The target was a DUF2867 domain-containing protein from Actinomycetota.

Target sequence: MEQLSYIDEHVIRIDAPPSRVWDGLRHYVDGFLRSAEHNALGFLLGARPRAGFAIGGVDPEMQLTLTGQHRFSRYELVFELAEARDGGTQLRAQTYADFPGLRGRIYRALVIGTRGHVVATNHILHSVKRQIVGKH

Starting minibinder sequence: MSKKEKLIVLAKVLIIALSGFGGVVNDVRKEFEEEYRRRKEAAGEPADVDTEEGLEEYLDDFLEYFRRMWEKYWNQ

Here is the predicted structure of the unmutated complex.
């Protein structure tokens, strides 16, 4: 039962085949989730899981879904890989969320309205790219 | 940066952490620490934060790094 609304998406192109982009994405996400596990702010938000996200679906080299929820929001972050026409891989991050009640609406204004979510999502995408194409 | 500008950047750090992206804040900190350490080594300067002056420089430079990252991605 899908209850979450589409928020937005961001995409980058990475000069690497989908298998390498997939490995880089998985490596980044695994590290990301480990480092967020003891986040005090996630605890105060009532985050489930405590790290803020958990892996909710895996389609190797095609799609990785992260899900989570806390006191003010339920959310999904969906990464999709597709071969680009001119080579390389498009890595797309789609965000779905809801913000129930008055407190959720206030929280949405704070987080979505300031575009903090956009900054965070783009940082993730570019971090994955840096891990894969690295320093030449 | 002025004290007002530093407070604004700190608020942006909190906004990202409040959005469930505390892992991103930590990731940015790690990136910054690598850059800071390399810069200090290249300049022949200590990278430690055991003094008030060292900690202040570290924090000021981190907030500037974070501000640049925010502005880089904010319009995308």
């Amino acid at each position: 039962m899908e209850q979450l609304s589409y928020i937005d998406e961001h995409v980058i192109r990475i000069d690497a085949p989908p298998s390498r982009v997939w490995d880089g994405l998985r490596h980044y996400v695994d590290g990301f989730l480990r480092s967020a596990e003891h986040n005090a702010l996630g605890f105060l938000l009532g985050a489930r899981p405590r790290a803020g996200f958990a892996i909710g679906g895996v389609d190797p080299e095609m799609q990785l879904t992260l899900t989570g929820q806390h006191r003010f929001s339920r959310y999904e972050l969906v990464f999709e890989l597709a071969e680009a026409r001119d080579g390389g891989t498009q890595l797309r991050a789609q965000t779905y969320a809801d913000f129930p009640g008055l407190r959720g609406r206030i929280y949405r204004a704070l987080v979505i309205g300031t575009r903090g979510h956009v900054v965070a999502t783009n940082h993730i995408l570019h971090s994955v790219k840096r891990q894969i194409v690295g320093k030449h | 940066m002025s004290k007002k500008e530093k407070l604004i950047v700190l608020a942006k750090v909190l906004i990202i952490a409040l959005s469930g992206f505390g892992g991103v804040v930590n990731d940015v900190r790690k990136e910054f620490e690598e850059e800071y350490r390399r810069r200090k080594e290249a300049a022949g300067e200590p990278a430690d934060v055991d003094t008030e002056e060292g900690l202040e420089e570290y924090l000021d430079d981190f907030l500037e790094y974070f501000r640049r990252m925010w502005e880089k991605y904010w319009n995308q």

All structures and binding effects described here were model predictions, and experiments might show something different.

## Mutant 1: F21L

Compared with the starting design, which served as the first reference, the binder mutation F21L was predicted to improve binding. F21 lay in the loop between binder helices 1 and 2, where it pressed against target F53, L77, H117, A120 and I124. Leucine kept F53, A120 and I124 but no longer reached L77 or H117. Elsewhere, binder I15 picked up target L110, and binder D27 lost its packing against target Y28.

The shorter reach did not by itself explain the gain. A smaller, more adaptable hydrophobic side chain may have let the loop settle more comfortably than a rigid ring did. The mutant became the reference.

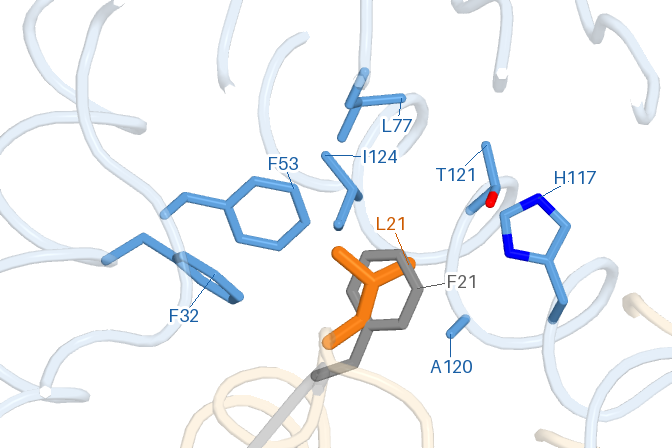
F21L is shown among target F32, F53, L77, H117, A120 and I124, with the old side chain in gray, the new one in orange and target residues in blue. Here and below, any dashes link polar atoms that lie close in one sampled model; the text follows the consensus of the predictions, so the two can differ.

## Mutant 2: N26T

Introduced into the reference, N26T produced no net change in predicted binding. N26, on binder helix 2, had formed a hydrogen bond with target S35, whereas the shorter threonine only grazed that residue. Binder K30 formed a hydrogen bond to S35 instead. Either the new bond compensated for the old one or neither was worth much, as is common for polar contacts that compete with water. N26 was retained.

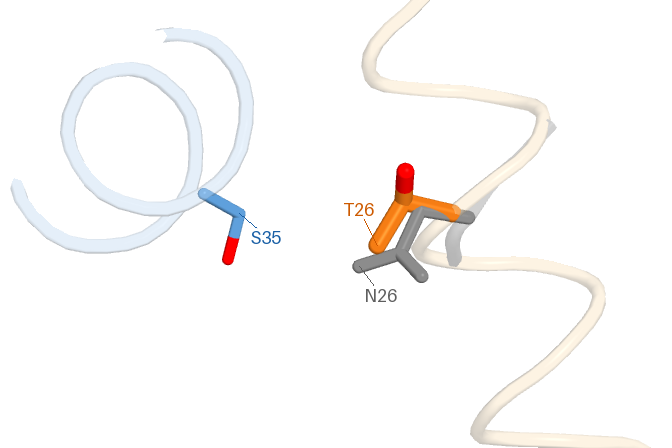
N26T is shown beside target S35.

## Mutant 3: G22L

With G22L in place, computed binding fell sharply. G22, at the beginning of binder helix 2, had made only glancing contact with target N39. Leucine packed against target N39 and L41, but binder I16 lost contact with target G116, and binder V24 with target F32.

Glycine can fit where there is no room for a side chain, and the added bulk probably nudged the binder out of position. Local contacts thus seemed to come at the expense of the wider interface. The mutation was discarded.

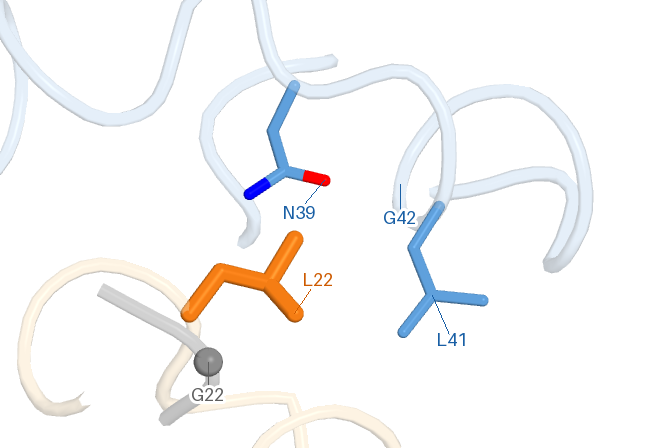
G22L is shown with target N39, L41 and G42.

## Mutant 4: S19F

With S19F, the binder was predicted to hold the target much less tightly. S19, in the loop after binder helix 1, had rested against target V111. Phenylalanine kept that contact, extended to target T95, I112 and H117, and gained a backbone hydrogen bond with target Y107. Binder A17 also met target L41.

Against these additions, binder I15 parted from target L110, and binder L21 from target I124. A plausible reading was that the large ring could be accommodated only by displacing its hydrophobic neighbors. The reference kept S19.

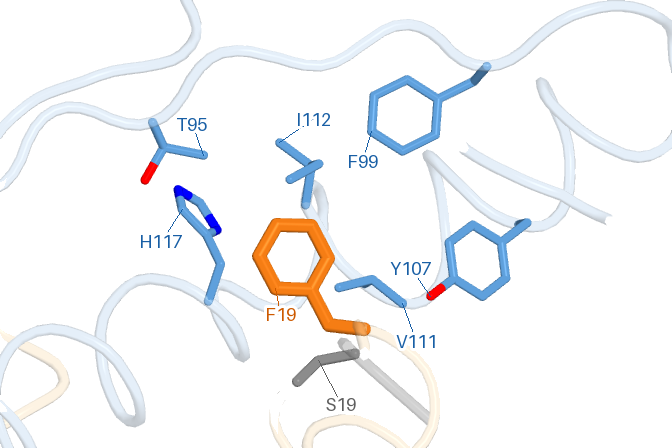
S19F is shown among target T95, F99, Y107, V111, I112 and H117.

## Mutant 5: W74Q

Set against the reference, W74Q gave better predicted binding. W74, near the end of binder helix 3, had lain against target R115 and V119 and made a backbone hydrogen bond with R115. Glutamine preserved the hydrogen bond and gave up the packing, while the adjacent binder residue Y73 gained a backbone hydrogen bond with target N122.

The indole ring therefore appeared dispensable, and its removal may have allowed the helix end to approach the target more favorably. W74Q joined F21L in the reference.

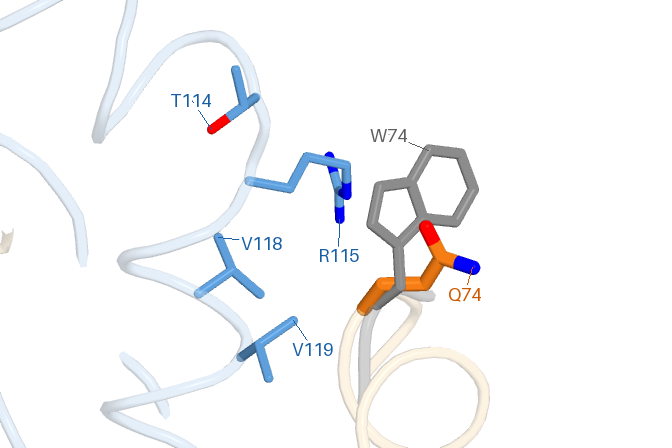
W74Q is shown with target T114, R115, V118 and V119.

## Mutant 6: S19A

When introduced into the reference, S19A produced a large loss in modelled binding. Alanine still touched target V111, as serine had, yet binder L21 lost target I124 and binder V24 lost target F32.

Excess bulk could not be the cause here, because the mutation removed only a hydroxyl group. That group may have helped to shape the binder loop and so position the nearby hydrophobic residues, although it had no evident hydrogen bond with the target. Together with S19F, this suggested a preference for a small, hydroxyl-bearing side chain. The mutation was not kept.

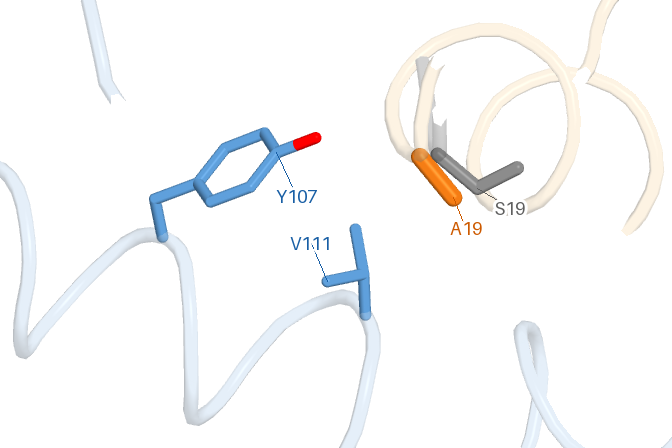
S19A is shown beside target Y107 and V111.

## Mutant 7: L18I, L21E and V24E

With L18I, L21E and V24E in place, predicted binding fell steeply, and the binder could no longer be placed reliably on the target. In the reference, L18 on binder helix 1 had contacted target L41 and L45 and made a backbone hydrogen bond with Y107. Binder L21 and V24 had shared target A120 and I124, with L21 also meeting F53, and V24 meeting F32 and H123.

Burying carboxylates against this largely nonpolar patch would strip them of water with little compensation, so the glutamates were the likelier cause. None of the mutations was tested alone, however, and L18I may have contributed. All were discarded.

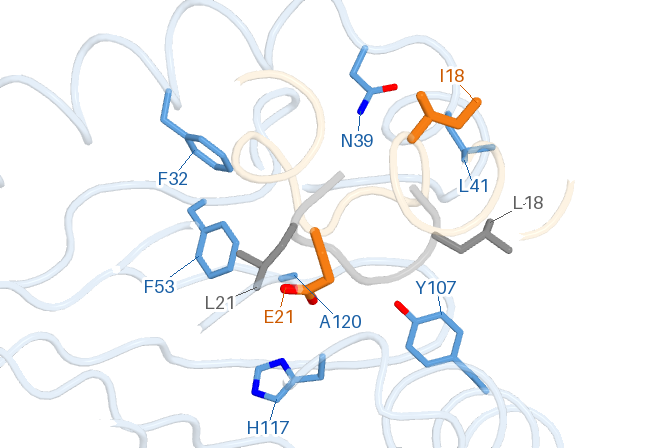
L18I and L21E are overlaid on the reference pose, among target F32, N39, L41, F53, Y107, H117 and A120.

## Mutant 8: K30R

With K30R, the modelled binder appeared to bind about as tightly as before. Lysine and arginine at this position on binder helix 2 each merely brushed target S35, and the positive charge was conserved. The hydrogen bond from binder N26 to target S35 disappeared at no apparent cost, which suggested that it contributed little. The reference was unchanged.

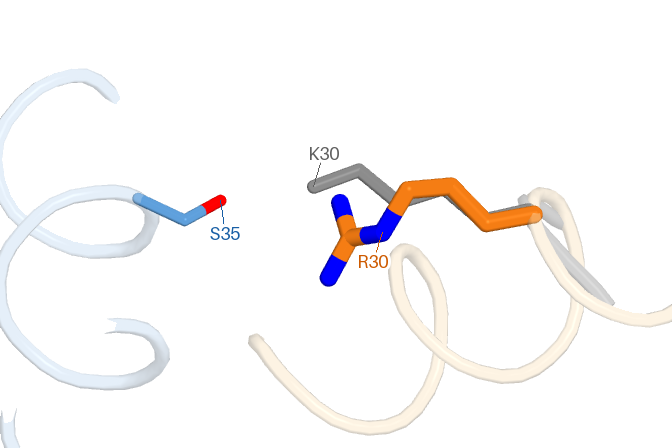
K30R is shown near target S35.

## Mutant 9: D48E

Relative to the reference, D48E was equivalent in predicted binding. Position 48 lay in a binder loop away from the interface, and neither aspartate nor glutamate made lasting contact with the target. Lengthening such a side chain by a methylene group, with its charge intact, would be expected to matter little. D48 was retained.

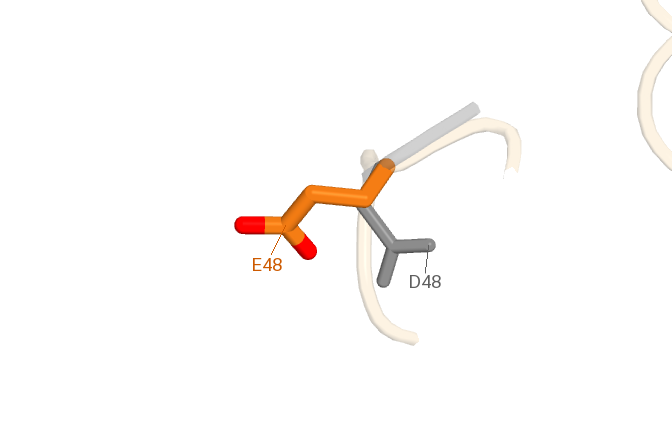
D48E is shown with no target residue near enough to be drawn.

## Mutant 10: I15R, L18R and Q74R

Introduced together, I15R, L18R and Q74R produced a large loss in predicted binding and left no dependable model of the complex. On binder helix 1, I15 had packed against target L110 and T114, and L18 against target L41 and L45. On helix 3, Q74 had supplied only its backbone hydrogen bond with target R115.

Long, charged arginines were probably poor substitutes for the aliphatic residues of helix 1, which faced a leucine-rich surface. This mutant alone could not separate their effect from that of Q74R. The combination was rejected.

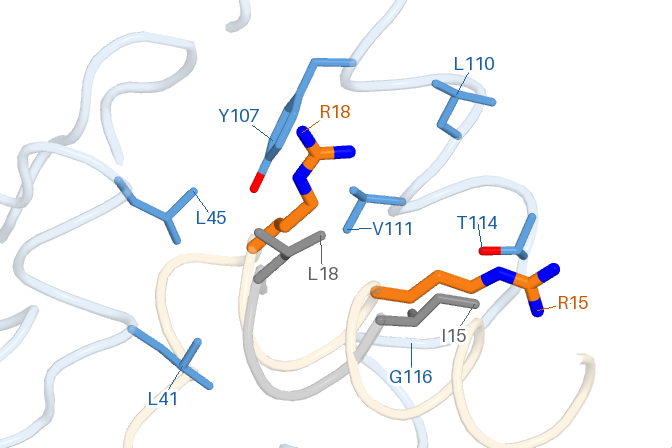
L18R and I15R are shown with target L41, L45, Y107, L110, V111 and T114.

## Mutant 11: S19T, G20P and K30R

With S19T, G20P and K30R in place, computed binding rose. In the binder loop, T19 maintained the contact with target V111 and, like serine, offered a hydroxyl on a small side chain. G20 had only skimmed target F53, H70 and Y107, whereas P20 packed against F53 and Y75. Binder R30 stayed at the fringe of target S35. Elsewhere, binder Q76 gained a hydrogen bond to target H126, and binder N26 lost its bond to target S35.

Proline presents a nonpolar ring that suits aromatic partners, and it may also have stiffened the loop. Since K30R had been neutral alone, the gain probably arose in the loop, but it could not be divided between S19T and G20P. All three mutations entered the reference.

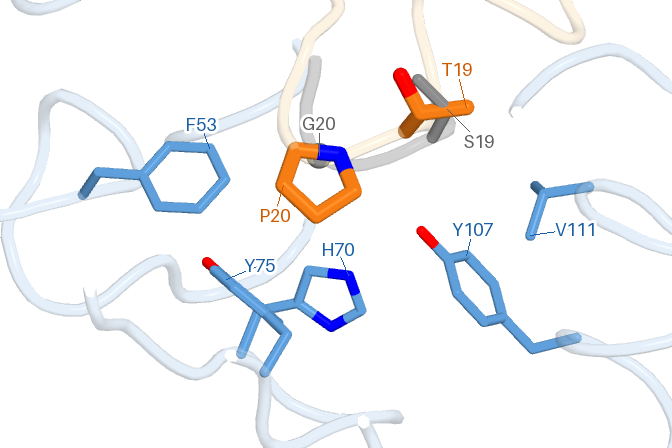
G20P and S19T are shown with target F53, H70, Y75, Y107 and V111.

## Mutant 12: N26S

With N26S, the binder was predicted to bind about as tightly as the reference. N26 on binder helix 2 was by now only in marginal contact with target S35, and serine made no persistent contact at all. As with N26T, this side chain seemed to have little to lose. The reference kept N26.

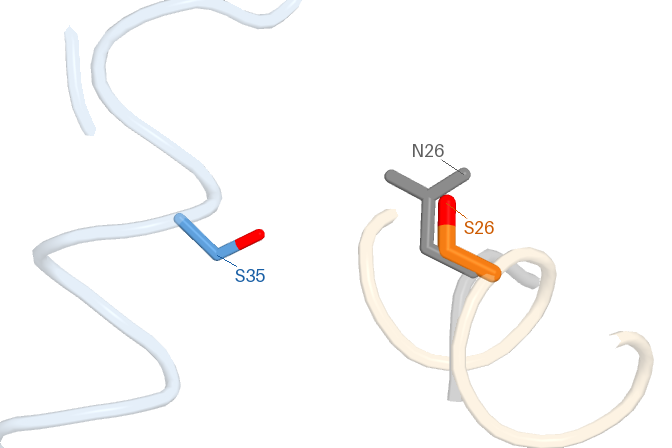
N26S is shown with target S35.

## Mutant 13: W70M

Compared with the reference, W70M gave worse predicted binding. W70, on binder helix 3, had covered target R115, G116 and V119, while methionine reached only V119. Binder I15 gained target V111 and binder P20 gained target H70, but binder L18 lost target L45, binder Y73 lost target V119, and the hydrogen bond from binder Q76 to target H126 was broken.

A broad, flat indole can lie across the backbone exposed at a glycine such as G116, and the narrow methionine probably could not replace it. Unlike the tryptophan at position 74, this one appeared to support the interface. W70 was retained.

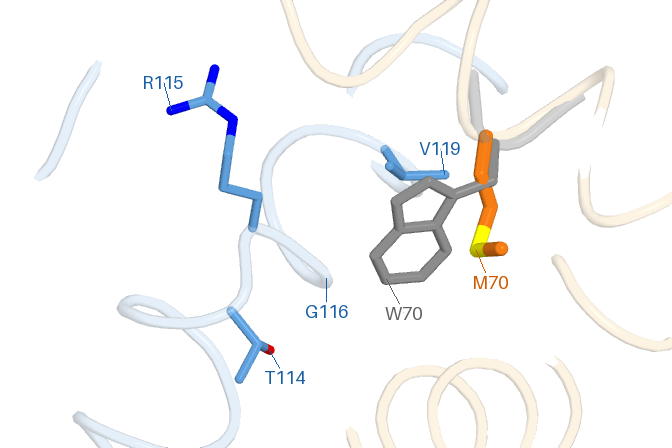
W70M is shown with target T114, R115, G116 and V119.

## Mutant 14: Q74R

Introduced into the reference on its own, Q74R produced no net change in computed binding. Arginine kept the backbone hydrogen bond from binder helix 3 to target R115, with no evident penalty for their like charges. Although the background had changed since mutant 10, this result pointed to I15R, L18R or both as the source of that earlier loss. Q74 stayed in the reference.

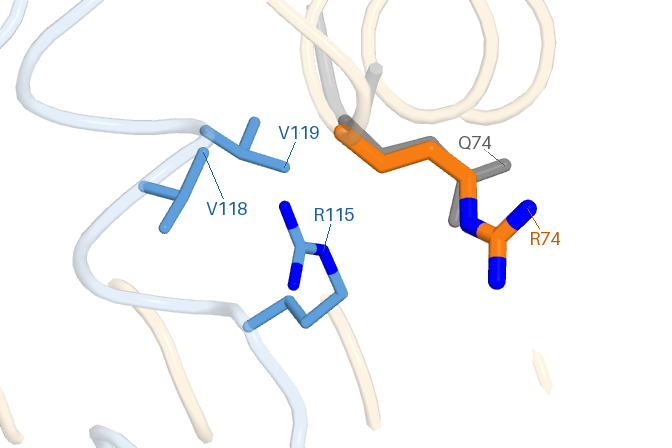
Q74R is shown beside target R115, V118 and V119.

## Mutant 15: Q76S

With Q76S in place, predicted binding stayed level. Q76, the binder's C-terminal residue, had formed a hydrogen bond with target H126, whereas serine made only faint contact with target H10 and N122. Chain ends are often mobile and well hydrated, which may explain why the bond could be lost without consequence. The mutation was not adopted.

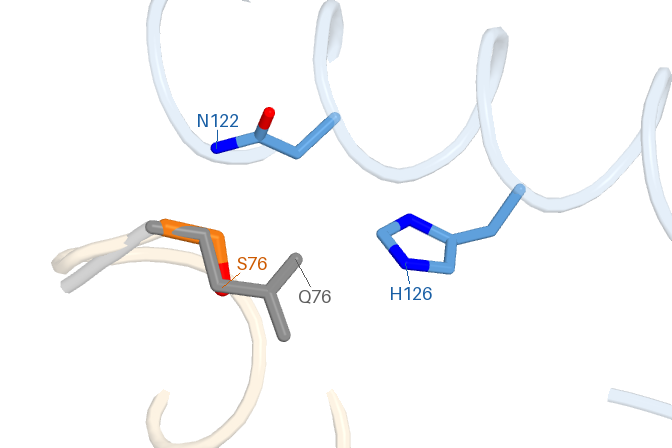
Q76S is shown near target N122 and H126.

## Mutant 16: Q74E

With Q74E, the modelled binder appeared to hold the target just as tightly. Glutamate preserved the backbone hydrogen bond with target R115 but formed no salt bridge to it. Neutral, positive and negative side chains had thus performed alike at binder position 74, consistent with a contact that depended on the main chain. The reference was unchanged.

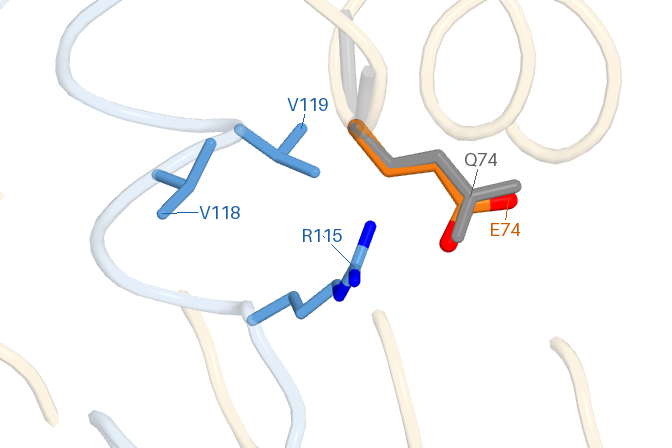
Q74E is shown beside target R115, V118 and V119.

## The resulting design

The best design was mutant 11, which carried S19T, G20P, F21L, K30R and W74Q. It was predicted to bind far better than the starting design, and its interface was modelled with confidence.

Final sequence: MSKKEKLIVLAKVLIIALTPLGGVVNDVRREFEEEYRRRKEAAGEPADVDTEEGLEEYLDDFLEYFRRMWEKYQNQ

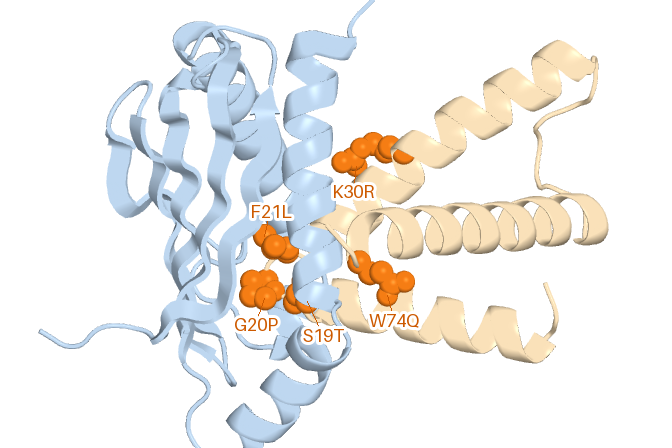
The whole final complex is shown with the target in pale blue, the binder in pale orange and the side chains that differ from the start as orange spheres.

For this target, the predictions favored a closely fitted hydrophobic surface running from binder helix 1 through the loop into helix 2. Aliphatic I15 and L18 met target L110, L41 and L45, while L21 and V24 covered target F32, A120 and I124, with leucine preferred to phenylalanine at position 21. The best loop paired a small hydroxyl-bearing residue at 19 with proline at 20, against target F53 and Y75, and glycine was favored over leucine at 22.

On binder helix 3, the predictions favored tryptophan at 70, across target R115, G116 and V119, and a polar residue, charged or not, at 74. Binder I16, V28, M69 and Y73 added packing around target V119 and H123, and binder D27 and E31 made polar contacts with target Y28 and R130, respectively, although none of these positions was varied. The substitutions tried at binder positions 26, 30, 48 and 76 made little difference. The changes to avoid, by prediction, were bulk at 19 or 22, loss of the hydroxyl at 19, a slimmer side chain at 70 and, judging from the combined mutants, charges among positions 15, 18, 21 and 24.